# Side-chain replacements in a nanobody against an Actinomyces iron chaperone

A surface that mixes carboxylates with small nonpolar patches poses a double problem: a binder must cover the nonpolar groups without stripping water from charges it cannot pair. The site considered here, on an iron chaperone from Actinomyces, presented such a mixture across helices and loops.

Target sequence, possibly a single domain of the protein: MTTPIDDYLAGLGEADREALEQLRSTILVVIPGATERLAYNLPAFRVAGKVLARFAAYKDHLSYFPHSGTVLAGIEPGLLEGLDHASKGTLRFGVDTPLAPELVEALIRAKAREVGLDLAPSTS

Starting nanobody: QVQLQESGGGLVQAGGSLRLSCAVSGITFSIYYMYWYRQAPGKQRELVAIITSRGTPMYADSAKGRFTISRDNTKNTVYLQMDNLKPEDTAVYYCNAVFGRDKYWGQGTQVTVSS

Predicted starting complex, target first:
């Protein structure tokens, strides 16, 4: 069975697809009950009606969308070191600079707190 | 030459335990994030557990409470302790090492859980 995110990823070049498949897997470890869908034609992960994670591939970079500049402000600065986050609503990355799993977890949990959701811990 | 070699698989009855190992050579093991994936016949490969370079584990729902990932940087080895095994855990288990764009896969070890 394929999801809309499967279809989106299948349309990408191999390097972008592999990078985003790994990101997708990490997201699903943090929010295993998420509904995978497209929102505005981009991959989105939804829990209890709220989008907690989104990403996209573009011609020359990959992006993760926190959906709020305040989510980024709440992330430990060391976790963002070396990443292009000049835009408050976007983290740019590449196949050579993937988002670390602990950063992905921190981003999702910060968004969950912003929207009032309690998530189970992933470490146990 | 980078090599990842899984071991420790086998046949076990439901409720039993196995400990998988993945011995790694040819890289600076301590900076790599290590992953265990599994793939059952006819199914897509799925992530089971992650351990960061600093030793922090993360688990898929199917693994929580039953599996423990760990690493020993002095032996360049990552482990997956699997307890309370179920027939649905039957799969080939693969280790995967990731640092930036550098990604390496082992050849896999078969785990078969009989009822």
């Amino acid at each position: 069975m394929t999801t809309p995110i499967d279809d989106y990823l299948a349309g990408l070049g191999e390097a972008d697809r592999e990078a985003l498949e790994q990101l997708r897997s990490t997201i699903l470890v943090v929010i295993p009950g998420a509904t995978e869908r497209l929102a505005y034609n981009l991959p989105a992960f939804r829990v209890a009606g709220k989008v907690l994670a989104r990403f996209a591939a573009y011609k020359d970079h990959l992006s993760y969308f926190p959906h709020s500049g305040t989510v980024l402000a709440g992330i430990e600065p060391g976790l963002l070191e070396g990443l292009d986050h000049a835009s408050k609503g976007t983290l740019r990355f590449g196949v050579d600079t993937p988002l670390a799993p602990e950063l992905v977890e921190a981003l999702i949990r910060a968004k969950a707190r912003e929207v009032g959701l309690d998530l189970a811990p992933s470490t146990s | 030459q980078v090599q990842l070699q899984e071991s420790g698989g086998g046949l076990v009855q439901a409720g039993g335990s196995l400990r998988l190992s993945c011995a790694v050579s040819g890289i600076t093991f301590s900076i790599y994030y290590m992953y265990w994936y599994r793939q059952a016949p006819g199914k897509q490969r799925e992530l089971v557990a992650i351990i960061t370079s600093r030793g922090t584990p993360m688990y898929a729902d199917s693994a929580k409470g039953r599996f423990t990932i760990s690493r020993d940087n002095t032996k360049n080895t990552v482990y997956l302790q699997m307890d309370n095994l179920k027939p649905e855990d039957t799969a080939v288990y693969y280790c995967n090492a990731v640092f930036g764009r550098d990604k390496y896969w082992g050849q896999g070890t078969q785990v078969t859980v009989s009822s």

All structures and binding changes came from computation, and none was measured in the laboratory. Numbering runs sequentially along each chain, without antibody conventions. Each variant was built on, and compared with, the best design so far, called the template.

At the outset, the binder's Y33, I50 and M58 gathered around target P101, while framework L47 lay against target S25 and V29. Binder Y59 and K64 met the target's C-terminal tail, and CDR3 reached target D96.

## R101->T

R101, in the binder's CDR3, rested against target D96 and formed a salt bridge with it. With threonine there, the nanobody was predicted to be a far poorer binder than the template. It could not be placed reliably on the target, probably because a short, neutral side chain could neither reach the carboxylate nor balance its charge.

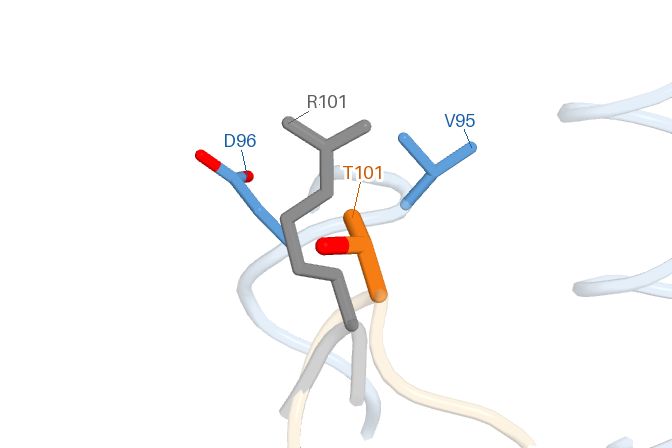
R101->T near target V95 and D96, with the old side chain gray, the new one orange and target residues blue. Here and below, any dashes link polar atoms that lie close in one sampled model; the description keeps to bonds found in a majority of the models.

## G100->L

The neighboring binder residue, G100, only grazed target V95, D96 and P98. Were the binder to take on leucine here, the expected result would be a large loss of binding. No dependable arrangement of the complex emerged. Glycine may have allowed a close approach, or a backbone turn, that larger residues could not.

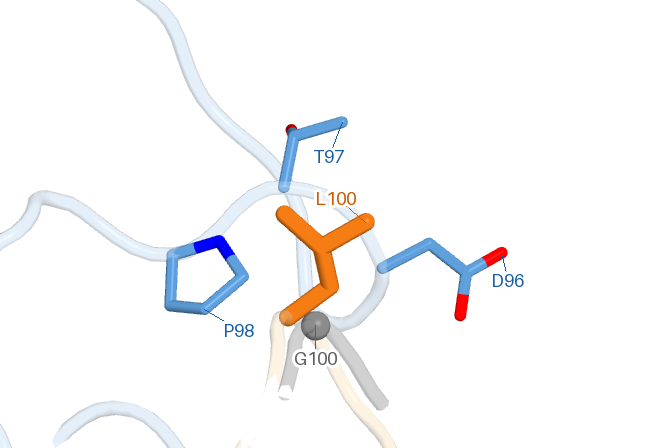
G100->L laid onto the earlier design's pose, beside target D96, T97 and P98.

## K103->R

K103, also in CDR3, made only glancing contact with E18, A19 and Q22 of a target helix. Against the template, arginine came out better in predicted binding, and it was carried forward. R103 lay against E18 and A19 and hydrogen-bonded to Q22 and the backbone of target V95. Both residues are cationic, so the gain probably came from the broader guanidinium group, whose several donors could link helix and loop.

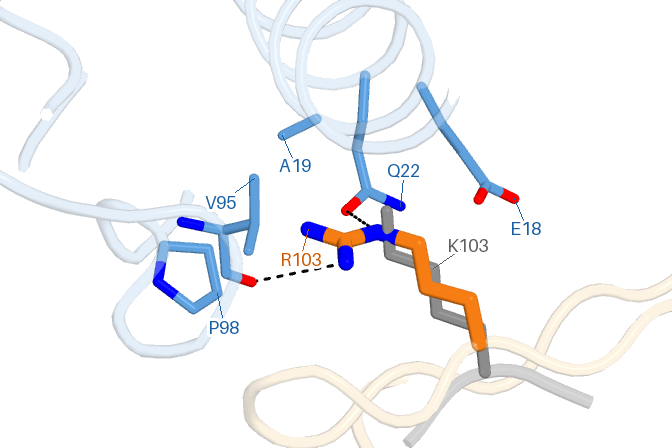
K103->R with target E18, A19, Q22, V95 and P98.

## Y33->E/T52->K/R103->F

Binder Y33, in CDR1, covered target P101 and E102 and hydrogen-bonded to the latter. T52, in CDR2, brushed E102, and R103 held its new contacts. This variant was likely a much weaker binder than the template, and its position on the target was uncertain. Glutamate near a carboxylate and the loss of arginine's donors were both plausible causes, but the three replacements could not be separated.

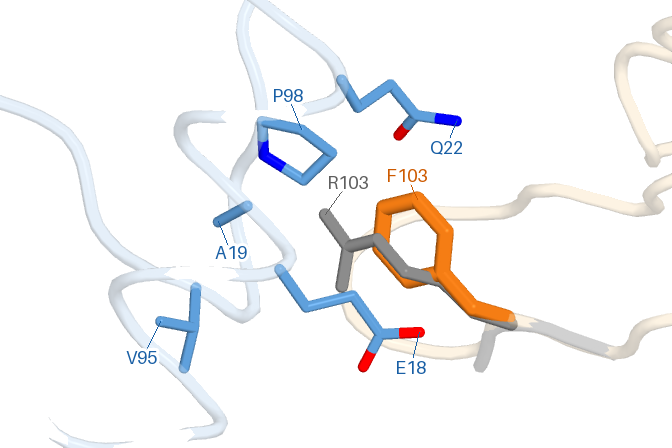
R103->F laid onto the earlier design's pose, among target E18, A19, Q22, V95 and P98.

## Y33->L

Here leucine alone replaced the binder tyrosine that contacted target P101 and E102. The predicted result was a large loss of binding, with no trustworthy pose. Leucine kept nonpolar bulk but lacked the ring and hydroxyl, which suggested that this template relied on tyrosine for its hold around E102.

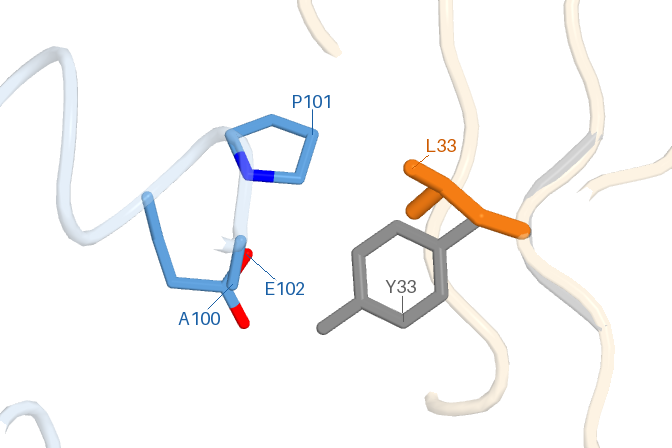
Y33->L laid onto the earlier design's pose, facing target A100, P101 and E102.

## I50->M/Y59->F/R103->N

In CDR2, I50 sat against target P101, and Y59 now only skimmed target V29; binder R103 spanned the helix and V95. Compared with the template, the variant fared far worse in prediction and found no convincing placement. Asparagine was probably too short to reproduce arginine's contacts, although a flexible methionine beside the proline might also have contributed.

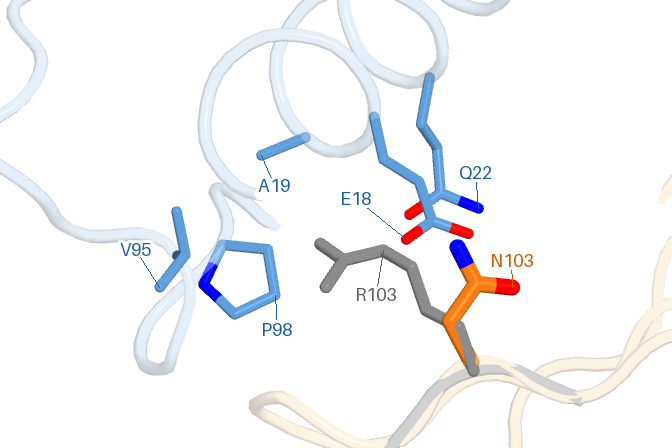
R103->N laid onto the earlier design's pose, with target E18, A19, Q22, V95 and P98.

## Y59->V/N96->F/G100->N

Binder Y59 lightly touched target V29, binder N96 hydrogen-bonded to target Q22, and G100 skirted the target's V95, D96 and P98. The three replacements gave what was likely a far poorer binder, with no well-defined complex. Phenylalanine could not supply the amide's hydrogen bond, and asparagine added bulk at the glycine, but no single cause was established.

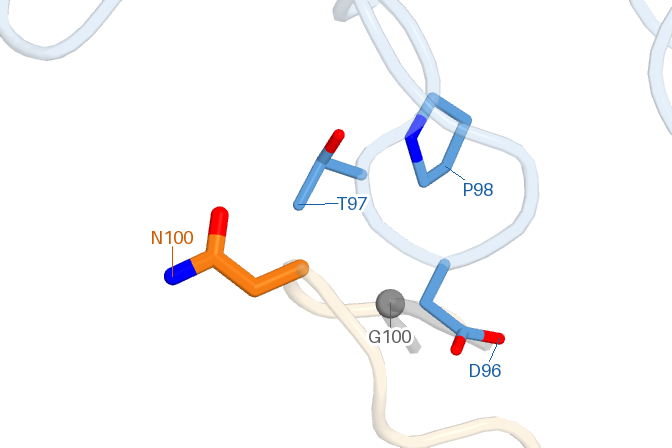
G100->N beside target D96, T97 and P98.

## Y33->D/S53->I/T56->H

Binder Y33 engaged target P101 and E102, whereas S53 and T56 of CDR2 had no steady partners. With these replacements, the expected result was an improvement in binding, and the variant became the template.

D33 kept contact with P101 but gave up E102, and I53 still had no steady partner. H56 lay against E102 and hydrogen-bonded to target E105. Elsewhere in the binder, T52 settled against E102, R54 formed a salt bridge with it, and M58 reached target S122. CDR2 thus appeared to take over the acidic patch, which might explain why tyrosine could now be spared. No one replacement could be credited.

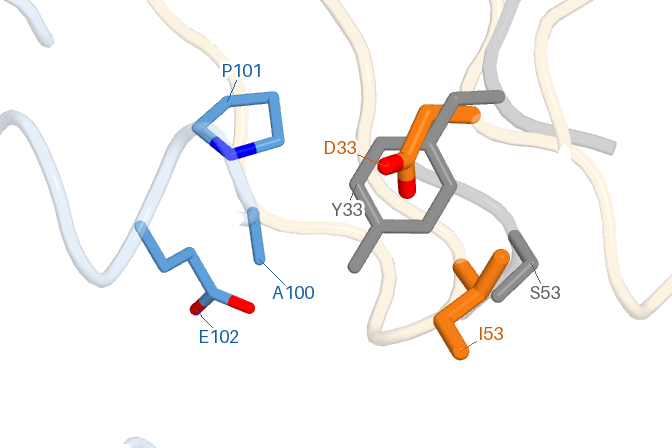
Y33->D and S53->I, with target A100, P101 and E102.

## V98->E/R101->K/R103->Q

These CDR3 residues touched target Q22, D96 and E18, respectively. Set against the new template, predicted binding was far worse, and the pose was unresolved. Together the replacements removed both guanidinium groups and added a carboxylate, probably a poor exchange opposite acidic residues. Whether lysine alone could serve at binder position 101 remained unknown.

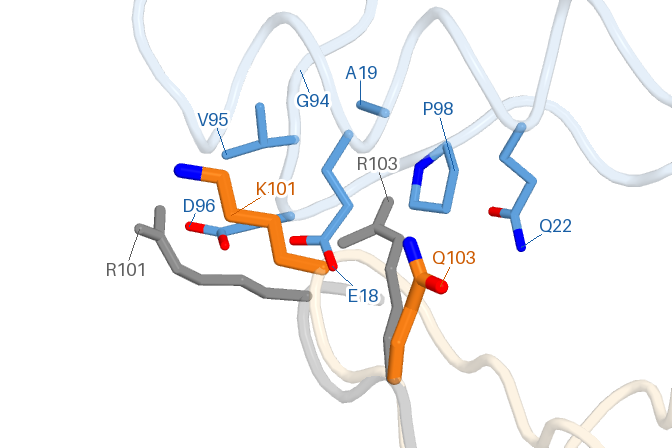
R101->K and R103->Q laid onto the earlier design's pose, near target E18, Q22, V95 and D96.

## Y59->F

In this template, binder Y59 made a backbone-to-backbone hydrogen bond with target S122 and leaned on T123. The phenylalanine variant was likely on par with the template, which was retained. F59 kept both contacts, so the hydroxyl appeared dispensable, and this replacement was an unlikely sole cause of the earlier I50->M/Y59->F/R103->N result.

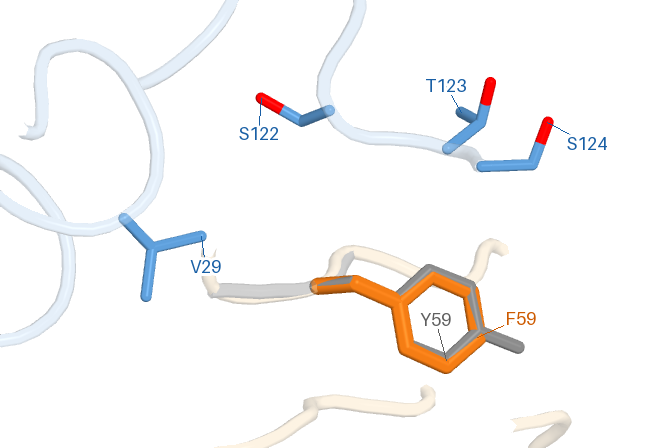
Y59->F with target V29, S122, T123 and S124.

## M58->T/V98->L/G100->Y

Binder M58 touched target V29, P101, E105 and S122; V98 met target Q22; and G100 lay just beside the target's D96 loop. The computed result was a large loss of binding, without a credible docking arrangement. Threonine probably lacked methionine's reach, while the other replacements may have crowded CDR3. Their shares in the loss were unknown.

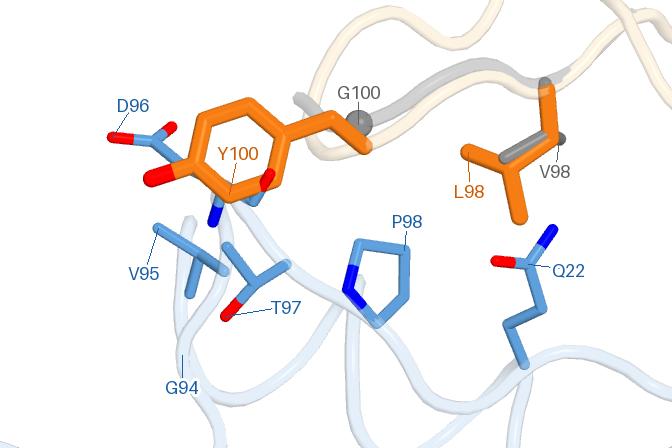
G100->Y and V98->L laid onto the earlier design's pose, near target Q22, V95, D96 and P98.

## Y59->F/G100->N/R103->Y

Binder Y59 held target S122 and T123, G100 grazed the D96 loop, and R103 contacted target E18. Relative to the template, the variant did far worse in prediction and could not be positioned with confidence. Because Y59->F alone had been neutral, suspicion fell on either or both CDR3 replacements.

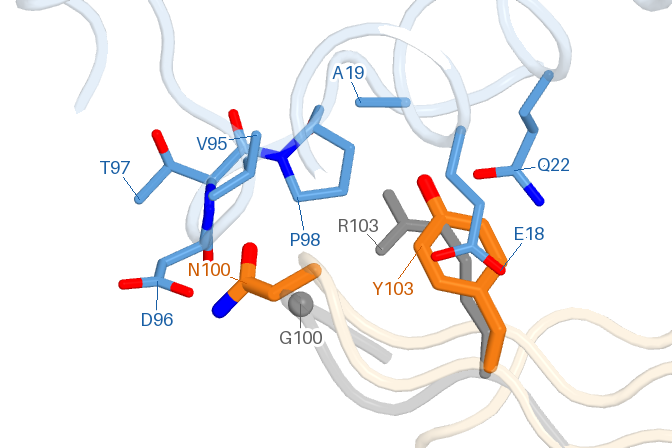
R103->Y and G100->N laid onto the earlier design's pose, near target E18, Q22, V95 and D96.

## R103->A

Alanine cut back the binder arginine that rested on target E18. The variant was likely a far poorer binder than the template. A103 had no lasting contact, and binder T52 also lost its contact with target E102. This single replacement suggested that arginine's reach and charge helped seat the whole nanobody.

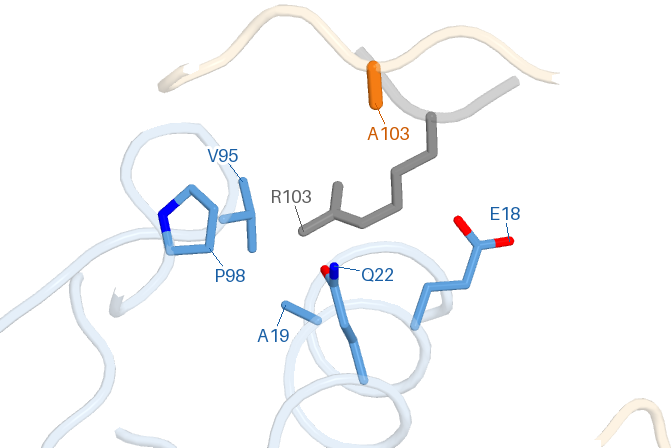
R103->A with target E18, A19, Q22, V95 and P98.

## R54->I

R54, in the binder's CDR2, lay along target E102 and formed a salt bridge with it. With isoleucine in its place, a large loss of binding was expected. No reliable pose remained, plausibly because a branched hydrocarbon left the carboxylate without its countercharge.

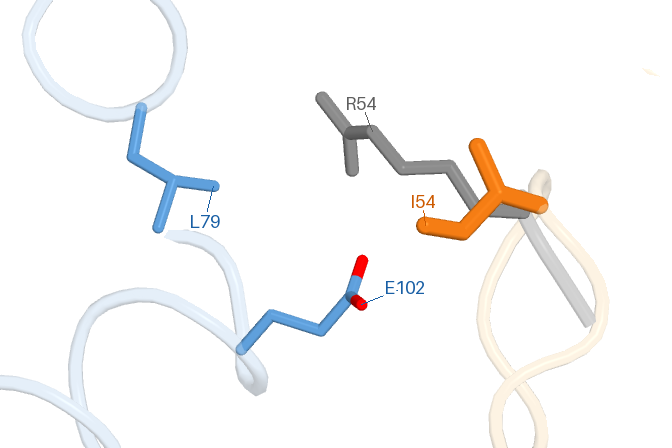
R54->I laid onto the earlier design's pose, near target L79 and E102.

## Y59->G

Glycine replaced binder Y59, whose backbone bonded to target S122 and which also touched T123. Against the template, modelled binding was far worse. G59 merely brushed target V29 and S124. Binder M58 lost target V29 and S122, and K64 lost its hydrogen bond to the backbone of target P121. New contacts, from binder Y37 to target Q22 and binder I50 to target T26, did not compensate. Since phenylalanine had been tolerated, the ring probably supported this stretch of backbone against the target's tail.

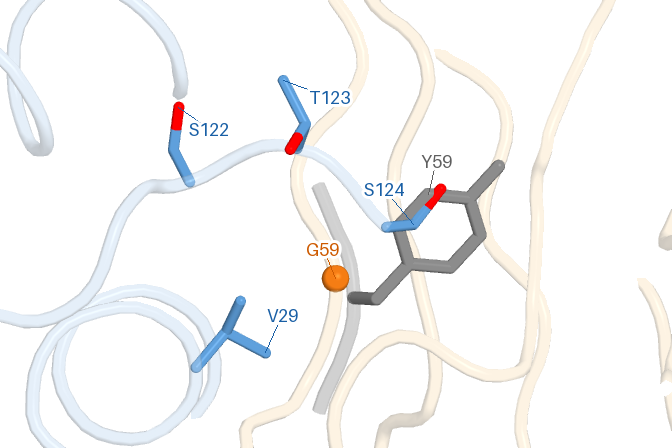
Y59->G with target V29, S122, T123 and S124.

## F99->V

F99, in CDR3, had no steady contact with the target. The valine variant was likely a better binder and became the template. V99 had no steady partner either, but binder Y37 gained a hydrogen bond to target Q22 and R54 a salt bridge to target E76, while T52 lost its packing against E102. Local contacts did not explain the improvement; the smaller residue may have let the loop settle differently.

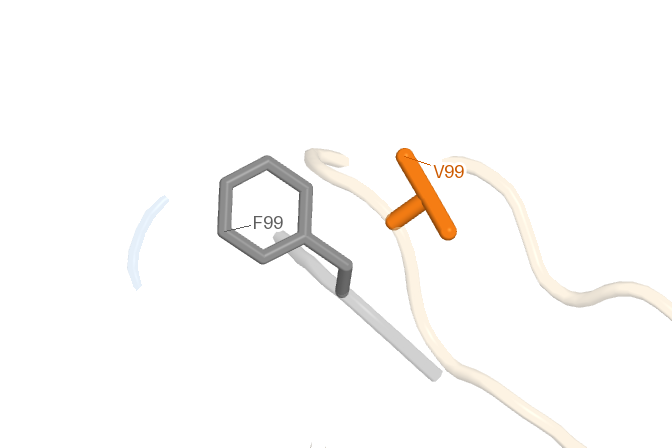
F99->V, with no target residue close enough to be drawn.

## G100->Y

Binder G100 still had only marginal contact with target V95, D96 and P98. With tyrosine as the sole replacement, the predicted result was a large loss of binding. The nanobody adopted a different pose, in which the backbone of Y100 hydrogen-bonded to target S25. As with leucine, the original arrangement seemed unable to accommodate a bulky side chain here.

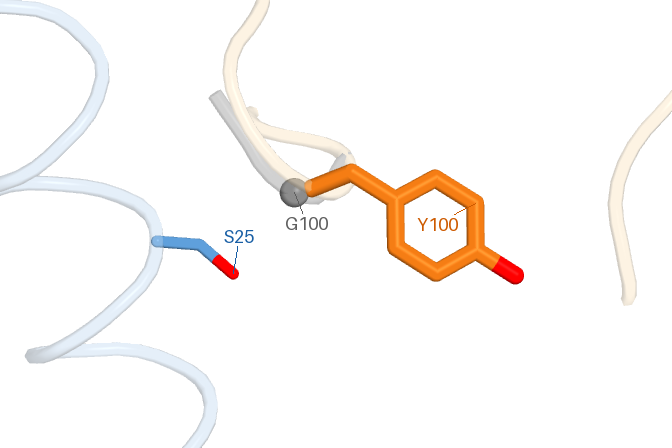
G100->Y near target S25, with the old binder laid onto the new pose.

## The design with Y33->D/S53->I/T56->H/F99->V/K103->R

The best design carried these five replacements. Its interface was modelled with confidence, and its predicted binding was far better than that of the starting nanobody.

Final sequence: QVQLQESGGGLVQAGGSLRLSCAVSGITFSIYDMYWYRQAPGKQRELVAIITIRGHPMYADSAKGRFTISRDNTKNTVYLQMDNLKPEDTAVYYCNAVVGRDRYWGQGTQVTVSS

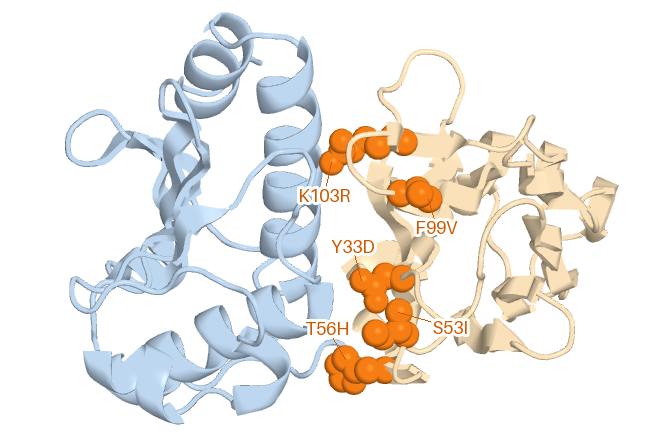
The final complex, with the target pale blue, the binder pale orange and side chains that differ from the start as orange spheres.

The predictions favored long, cationic side chains opposite the target's acids: binder R54 at E76 and E102, R101 at D96, and R103 at E18, where it also hydrogen-bonded to Q22 and outperformed lysine. Polar partners completed this network, with binder T52 bonding to target E102, H56 to E105, and Y37 and N96 to Q22.

Nonpolar contact centered on target P101 and V29, covered by binder Y35, L47, I50 and M58, although none of these was replaced alone. Binder D33 also touched P101, but was tested only alongside I53 and H56. At the target's tail, the models favored an aromatic residue at binder position 59, with backbone hydrogen bonds from Y59 and G65 and a further bond from K64.

Within CDR3, the predictions preferred valine to phenylalanine at position 99 and glycine at position 100. They argued against adding bulk at that glycine, removing the ring at position 59, or exchanging any of the three interface arginines for a short or nonpolar residue.